# Tuning a minibinder against a Sphingomonas DUF2251 protein

Our target is a DUF2251 domain-containing protein from Sphingomonas.

Target sequence: MPHHFAVIDIYESAIQSKGQFGVVFKRDDESAYFYLLDMHKPAGNAIIAALDVGPAISVRSDAPVRVRWSEVSSVAGLFVGDVLTAIFETHSDEPKGRFVMHEDFRLF

Starting minibinder: MPELPLTASDLLAAIDDHGSDEIEVIFLYVEGGEPRLYRALFERDLDPDSPILVEADGAIVEVDASNARILQVFPRRR

Predicted structure:
Amino acid sequence: MPHHFAVIDIYESAIQSKGQFGVVFKRDDESAYFYLLDMHKPAGNAIIAALDVGPAISVRSDAPVRVRWSEVSSVAGLFVGDVLTAIFETHSDEPKGRFVMHEDFRLF
Amino acid sequence: MPELPLTASDLLAAIDDHGSDEIEVIFLYVEGGEPRLYRALFERDLDPDSPILVEADGAIVEVDASNARILQVFPRRR
């Protein structure tokens, strides 16, 4: 019998259909982060951007969280209670996570 | 041909390198042509001779290390 199991906390992930990028949402009782990963980076160092989403998640702590990639854009979205809350844009020279503005809703 | 396969030896080395009793690992697992991202916690008392098990979708699945690649390691439990 194995000595211990891997434990999955609140965790959502999605890989871009082209396979280069992935996103991960990770929450525990102290933090909530939305990460952008580049599968072409060296192993162990795949995260290329991170956004602290604790402020947005703490307001909606019981709401379900989803992550998904937009099919018509190279944009990943974090959805809290089915409301787009944050995005990563992979087309920028320096990809950053950011909280959405009203115009971003049409990206999905 | 992952560069950092998910083996007990590599996990124990990562724990030693981070100087902690526990690591959190995000890994890519490719089986049946569909890559997926998984998250797992590994402790220093990991048995190097035991298979690596993860819980996915309410089931316990044995990880084939040759199909897994470590993407990110976080030291210490939060």

Every structure and every change in binding here is a computational prediction, unconfirmed by experiment.

## 1. Positions 72 and 74

We begin with isoleucine in place of the binder's Gln72 and tyrosine in place of Phe74. The glutamine hydrogen-bonds to the target's backbone at Gly44, Ala46 and Ile47; the phenylalanine rests against target Tyr35 and Ile47.

This variant is predicted to be a badly compromised binder, with no dependable pose, so we keep the starting design. Isoleucine's side chain cannot hydrogen-bond, which may matter, though the added hydroxyl could share the blame.

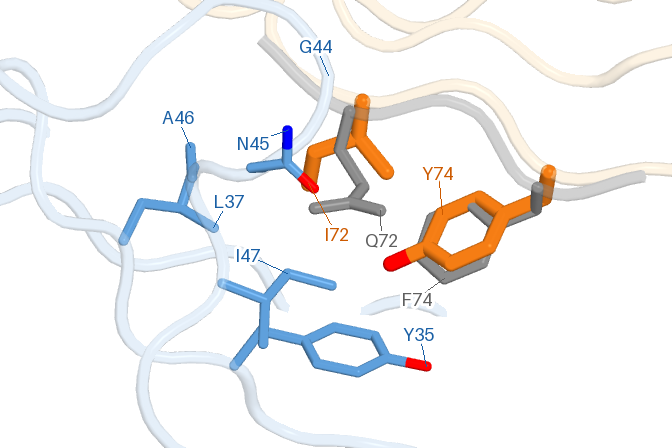
Isoleucine in place of Gln72 and tyrosine in place of Phe74 near target Tyr35 and Gly44 to Ile47, with old side chains gray, new ones orange and target residues blue. The close-ups each come from a single predicted structure, whose polar contacts are dashed; the text counts only contacts that most of the models share.

## 2. Positions 24 and 35

Next comes aspartate in place of Glu24, which forms a salt bridge with target Lys26, and isoleucine in place of Pro35, which lies against target Ile15.

In the model, the pair seems to hurt binding severely, and the binder's placement becomes uncertain. Aspartate keeps the charge but may be too short to reach the lysine; we cannot separate that from losing the proline.

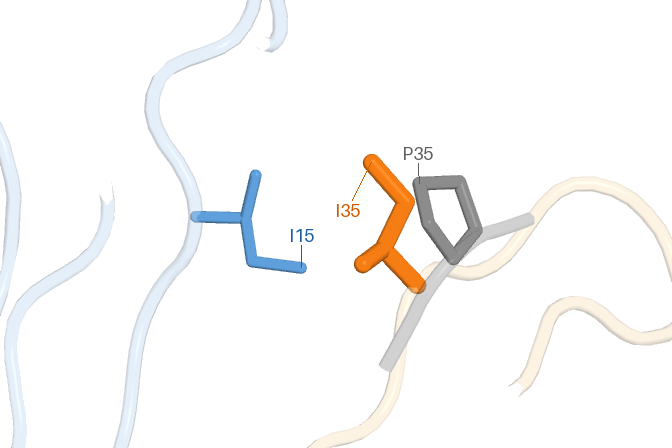
Isoleucine in place of Pro35 beside target Ile15, overlaid on the earlier design's pose.

## 3. Positions 24 and 40

Now take tryptophan in place of Glu24, the partner of target Lys26, and glutamate in place of Ala40, which grazes target Ala6 and Val7.

Predicted affinity declines from the running best, again without a trustworthy pose. Tryptophan cannot form the salt bridge, and glutamate brings charge near nonpolar side chains. Either could be costly.

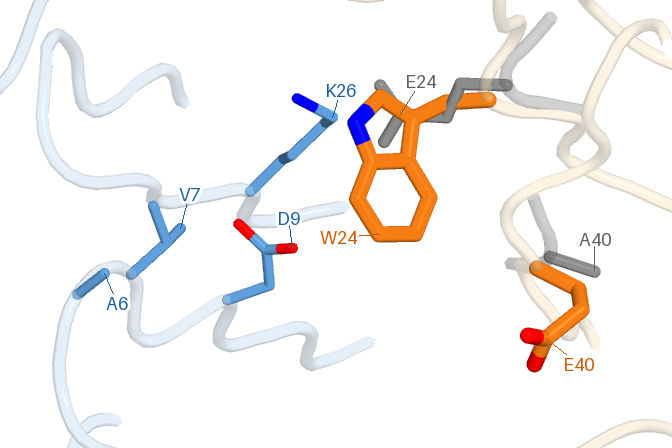
Tryptophan in place of Glu24 and glutamate in place of Ala40, with target Ala6, Val7, Asp9 and Lys26.

## 4. Positions 45 and 72

This step puts glutamine in place of Asp45, which hydrogen-bonds to target His4, and leucine in place of Gln72, which bonds to the target's backbone at Gly44, Ala46 and Ile47.

We expect this binder to stick worse than the running best, and no reliable pose emerges. Both nonpolar replacements of Gln72 suggest that its amide matters, but neither comes alone.

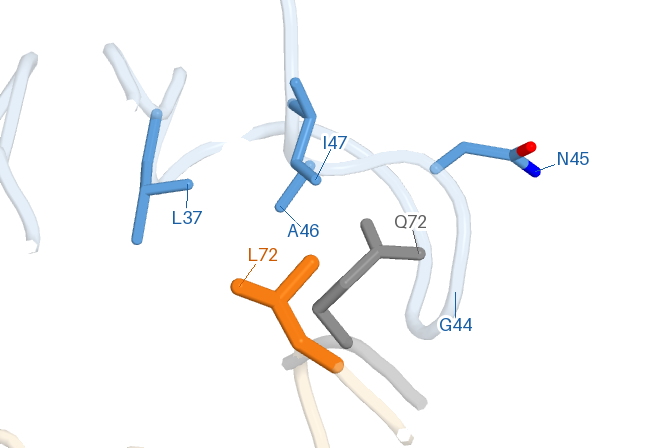
Leucine in place of Gln72, with target Leu37 and Gly44 to Ile47.

## 5. Positions 38 and 60

Here we have alanine in place of Tyr38, which only brushes target Tyr11, and arginine in place of Ile60, which has no lasting target contact.

Modeling suggests that the binder retains its affinity. Alanine still brushes target Tyr11, and arginine just reaches target Pro2 and His3. Both sites look peripheral, and we keep neither mutation.

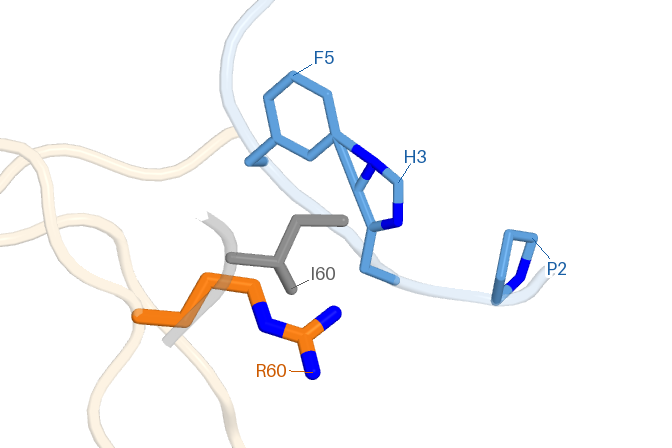
Arginine in place of Ile60, with target Pro2, His3 and Phe5.

## 6. Position 18

Consider alanine in place of His18, on the binder's helix and without steady contact with the target.

The predicted effect is stronger binding, and this becomes the running best. Alanine makes no steady contact either, and binder Arg69 even loses a hydrogen bond to the backbone of target Lys41. The contacts don't explain the gain; perhaps alanine, a good helix former, steadies the fold.

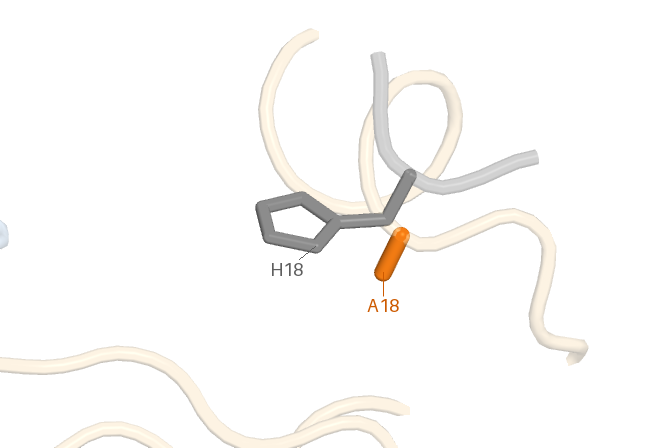
Alanine in place of His18, with no target residue near enough to draw.

## 7. Positions 28, 37 and 70

We try phenylalanine in place of Leu28, proline in place of Leu37 and histidine in place of Ile70. Leu28 skims target Ile15, and Ile70 skims target Ala43 and Gly44. The binder's Leu37 touches target Ser13, Ile15 and Met39, and its backbone hydrogen-bonds to target Tyr11 and Ser13.

The variant behaves in the model as a much poorer binder, with no convincing placement. Proline is a natural suspect, since it lacks the backbone NH and disrupts strands, but it is one of three mutations.

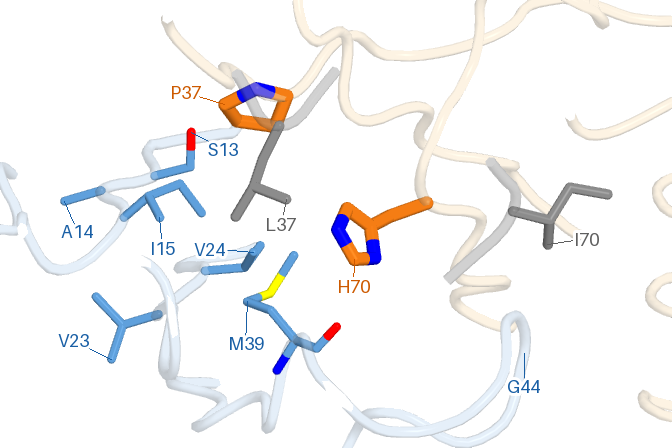
Proline in place of Leu37 and histidine in place of Ile70, near target Ser13, Ile15, Val24, Met39 and Gly44.

## 8. Positions 26, 41 and 71

Next are valine in place of Ile26, arginine in place of Leu41 and phenylalanine in place of Leu71. Ile26 meets target Tyr11 and Val24, and Leu41 meets target Phe5. Leu71 nestles among target Leu37, Met39 and Ala46, pairing backbones with target residues 44 to 46.

Together these seem to hurt predicted binding greatly, leaving the pose unresolved. Three hydrophobic contacts change at once, so lost packing, added charge or crowding could each be responsible.

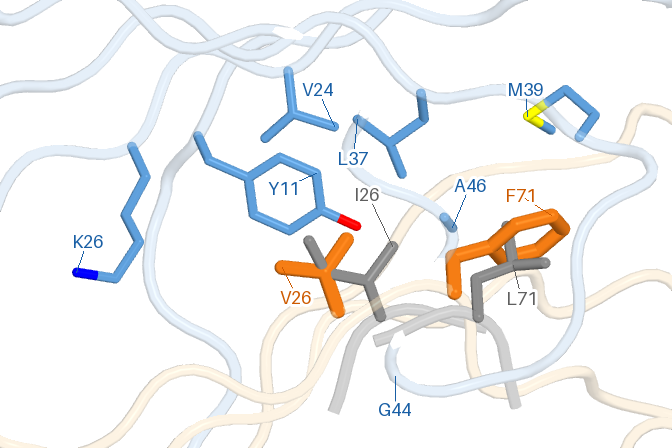
Phenylalanine in place of Leu71 and valine in place of Ile26, with target Tyr11, Val24, Leu37, Met39 and Ala46.

## 9. Positions 35, 38 and 54

This step combines arginine in place of Pro35, leucine in place of Tyr38 and alanine in place of Val54. The proline leans on target Ile15, the tyrosine grazes target Tyr11, and the valine has no regular partner on the target.

Computed affinity improves over the running best, and we carry all three forward. Arginine keeps the Ile15 contact and adds hydrogen bonds to the target's backbone at Gln16 and Gly19. Contact with target Met39 passes from binder Leu37 to Leu28. Positions 38 and 54 gain no contacts, so arginine is the plausible contributor, though it is not isolated here.

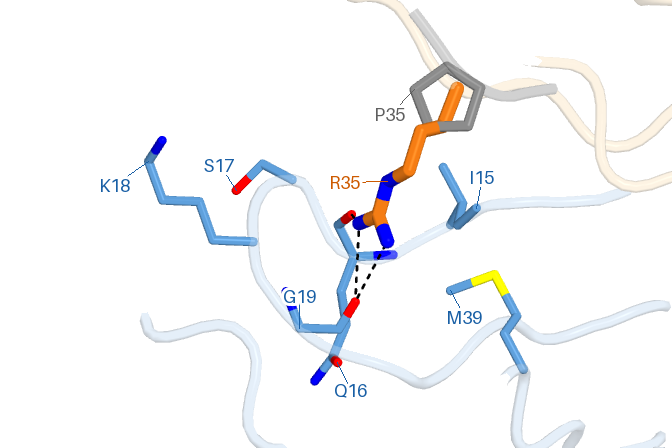
Arginine in place of Pro35, with target Ile15 to Gly19 and Met39.

## 10. Position 35

What about histidine in place of Arg35, which touches target Ile15 and bonds to the backbone of target Gln16 and Gly19?

This binder is predicted to stick worse than the running best, so arginine stays. Histidine makes only glancing contact with Ile15 and loses the hydrogen bonds. Apparently this site rewards a long side chain with hydrogen-bond donors at its tip.

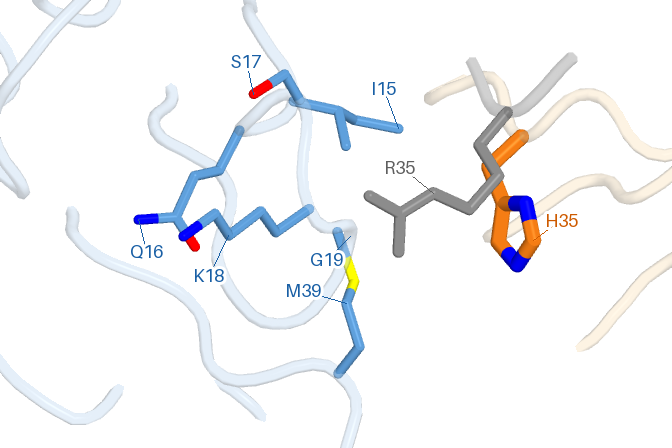
Histidine in place of Arg35, with target Ile15 to Gly19 and Met39.

## 11. Positions 35 and 71

Now we put proline in place of Arg35, which bonds to the target's Gln16–Gly19 loop, and glutamine in place of Leu71, which sits among target Leu37, Met39 and Ala46.

Modeling suggests that the binder loses affinity. Proline touches target Ile15 but makes no bonds to the loop. Glutamine keeps the backbone pairing but retains only Met39 of those three packing partners. A few contacts gained elsewhere apparently fail to compensate.

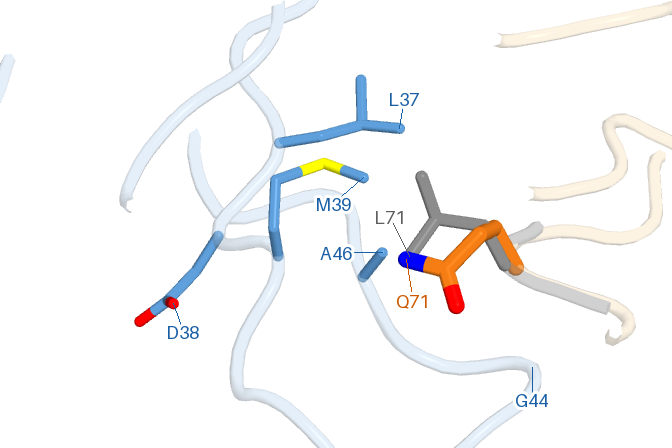
Glutamine in place of Leu71, with target Leu37, Met39, Gly44 and Ala46.

## 12. Positions 35 and 46

Here histidine in place of Arg35, the partner of target Ile15, Gln16 and Gly19, comes with isoleucine in place of Leu46, a loop residue without steady target contact.

The likely effect, by prediction, is weaker binding. Histidine again forfeits the loop bonds, isoleucine finds no partner, and binder Leu71 loses its backbone bond to target Asn45. Given step 10, histidine may be explanation enough.

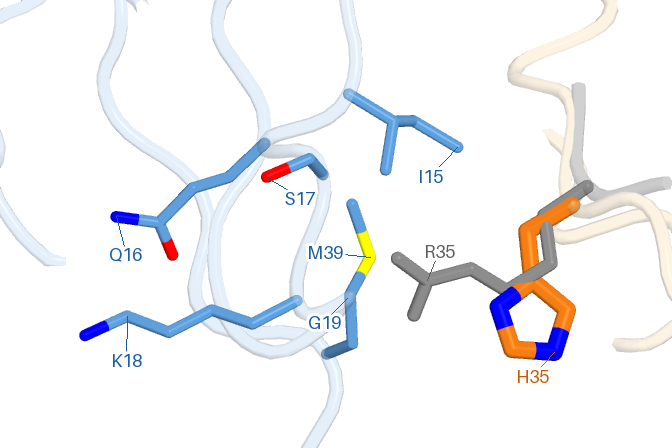
Histidine in place of Arg35, alongside target Ile15 to Gly19 and Met39.

## 13. Position 55

We turn to threonine in place of Glu55, which in the running best lies against target Phe5.

The variant is modeled as a compromised binder. Threonine loses that contact, although binder Leu4 picks up target Ala43. Glutamate's longer side chain probably provides reach that threonine lacks.

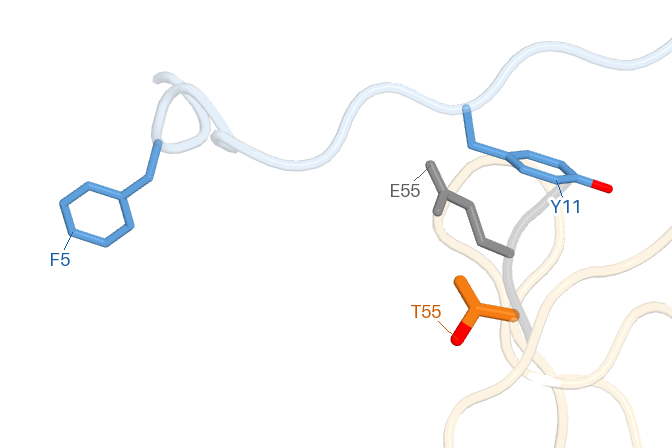
Threonine in place of Glu55, with target Phe5 and Tyr11.

## 14. Positions 17 and 37

Next is alanine in place of Asp17, a helix residue with no steady target contact, and phenylalanine in place of the binder's Leu37, which touches target Ser13 and Ile15.

The pair seems to help predicted binding and gives us a new running best. The ring keeps both contacts and adds target Gly22, Val24 and Met39. Binder Arg39 gains a hydrogen bond to the backbone of target Asp9, and binder Ile70 and Val73 pair with the backbone of target Gly44. Fuller coverage of a largely nonpolar patch is a reasonable explanation, though the alanine, still without contacts, may help through the helix.

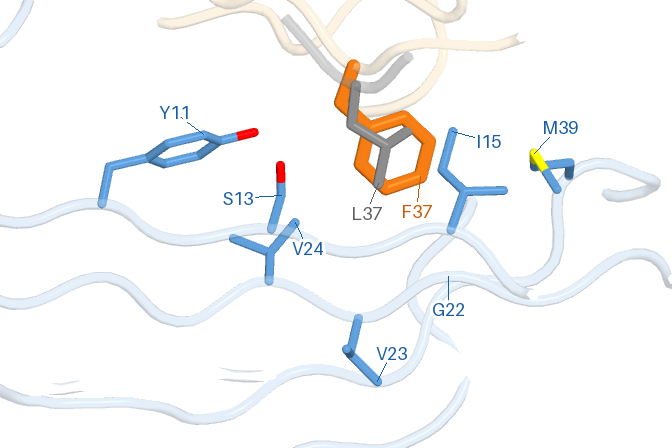
Phenylalanine in place of Leu37, with target Ser13, Ile15, Gly22, Val24 and Met39.

## 15. Positions 37 and 41

Take valine in place of Phe37, which spans that patch, and tryptophan in place of Leu41, which now only skims target His4, Phe5 and Ala6.

Predicted affinity falls far below the running best, and the binder shifts on the target. Valine makes backbone bonds to target Tyr11 and Ser13 but gives up target Gly22, Val24 and Met39. Tryptophan merely grazes target Asp9, and a new salt bridge joins binder Arg77 to target Glu30. An underfilled patch, the bulky tryptophan or both may drive the loss.

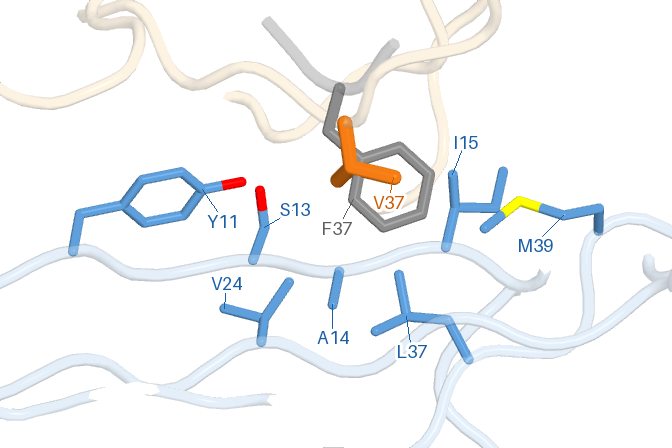
Valine in place of Phe37, with target Tyr11, Ser13, Ile15, Val24 and Met39.

## 16. Position 4

Now consider serine in place of Leu4, which touches target Ala43 in the starting design but has no steady contact in the running best.

This binder is expected to stick about as well as the running best, and we keep leucine. Serine makes no lasting contact either, suggesting that this loop position contributes little.

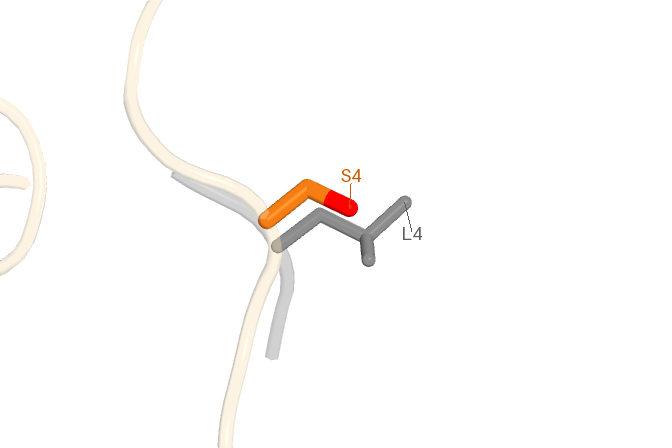
Serine in place of Leu4, with no target residue within drawing range.

## 17. Positions 15, 37 and 42

We combine leucine in place of Ile15, leucine in place of Phe37 and tyrosine in place of Phe42. Of these binder residues, only Phe37 steadily touches the target, across the patch around its Ile15 and Val24.

Modeling suggests a loss of affinity. Leucine at 37 lets go of target Gly22, Val24 and Met39, while position 15 remains out of contact. Tyrosine reaches target Pro2, and binder Glu43 bonds to target His3, apparently without making up the difference. This fits a preference for the ring at 37, without isolating it.

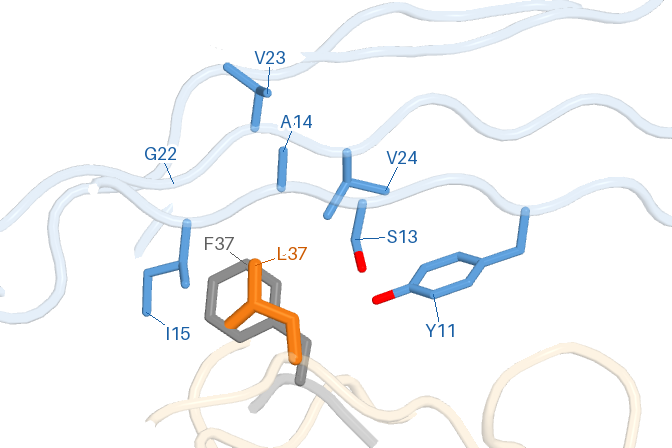
Leucine in place of Phe37, with target Ser13, Ile15, Gly22 and Val24.

## 18. Position 71

Here is glutamine in place of Leu71 on its own. The leucine contacts target Leu37, Met39 and Ala46 and pairs backbones with target residues 44 to 46.

The predicted effect is weaker binding, so leucine stays. Glutamine loses target Leu37 and the backbone bond to target Asn45, and binder Arg39 loses its salt bridge and hydrogen bond with target Asp9. A polar amide probably suits this hydrophobic site poorly, consistent with step 11.

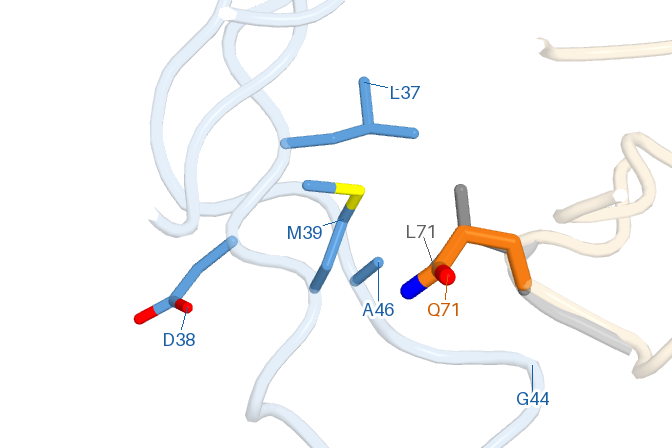
Glutamine in place of Leu71, among target Leu37, Met39, Gly44 and Ala46.

## What this target wants

The overall best is the design from step 14, predicted to bind far better than the start, with a confidently modeled interface. It carries alanine at 17, 18 and 54, arginine at 35, phenylalanine at 37 and leucine at 38.

Final sequence: MPELPLTASDLLAAIDAAGSDEIEVIFLYVEGGERRFLRALFERDLDPDSPILAEADGAIVEVDASNARILQVFPRRR

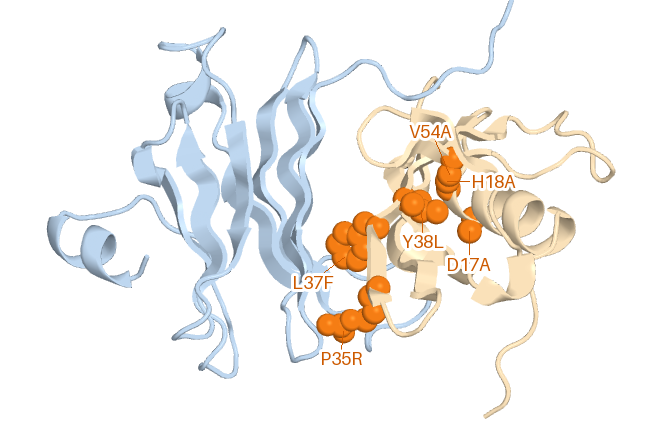
The whole final complex, with the target pale blue, the binder pale orange and side chains that differ from the start as orange spheres.

The predictions favor a hydrophobic center on the binder's strands: a broad ring at 37 over target Ile15, Gly22, Val24 and Met39, and leucine at 71 against target Leu37, Met39 and Ala46. Binder Ile26, Leu28 and Phe74 extend that packing, while binder residues 70 to 73 hydrogen-bond along the target's Gly44–Ile47 loop.

Around this center, they favor long polar side chains: binder Arg35 for the backbone of target Gln16 and Gly19, Arg39 for target Asp9, Glu24 for target Lys26 and Gln72 for the loop backbone. Glutamate also beats threonine at 55, and alanine beats histidine at 18. Binder positions 4, 38 and 60 appear tolerant.

The clearest things to avoid are histidine at 35 and glutamine at 71. On the weaker evidence of combined mutations, the predictions also discourage proline or smaller side chains at 37, nonpolar ones at 72, and replacing Glu24 or Leu41.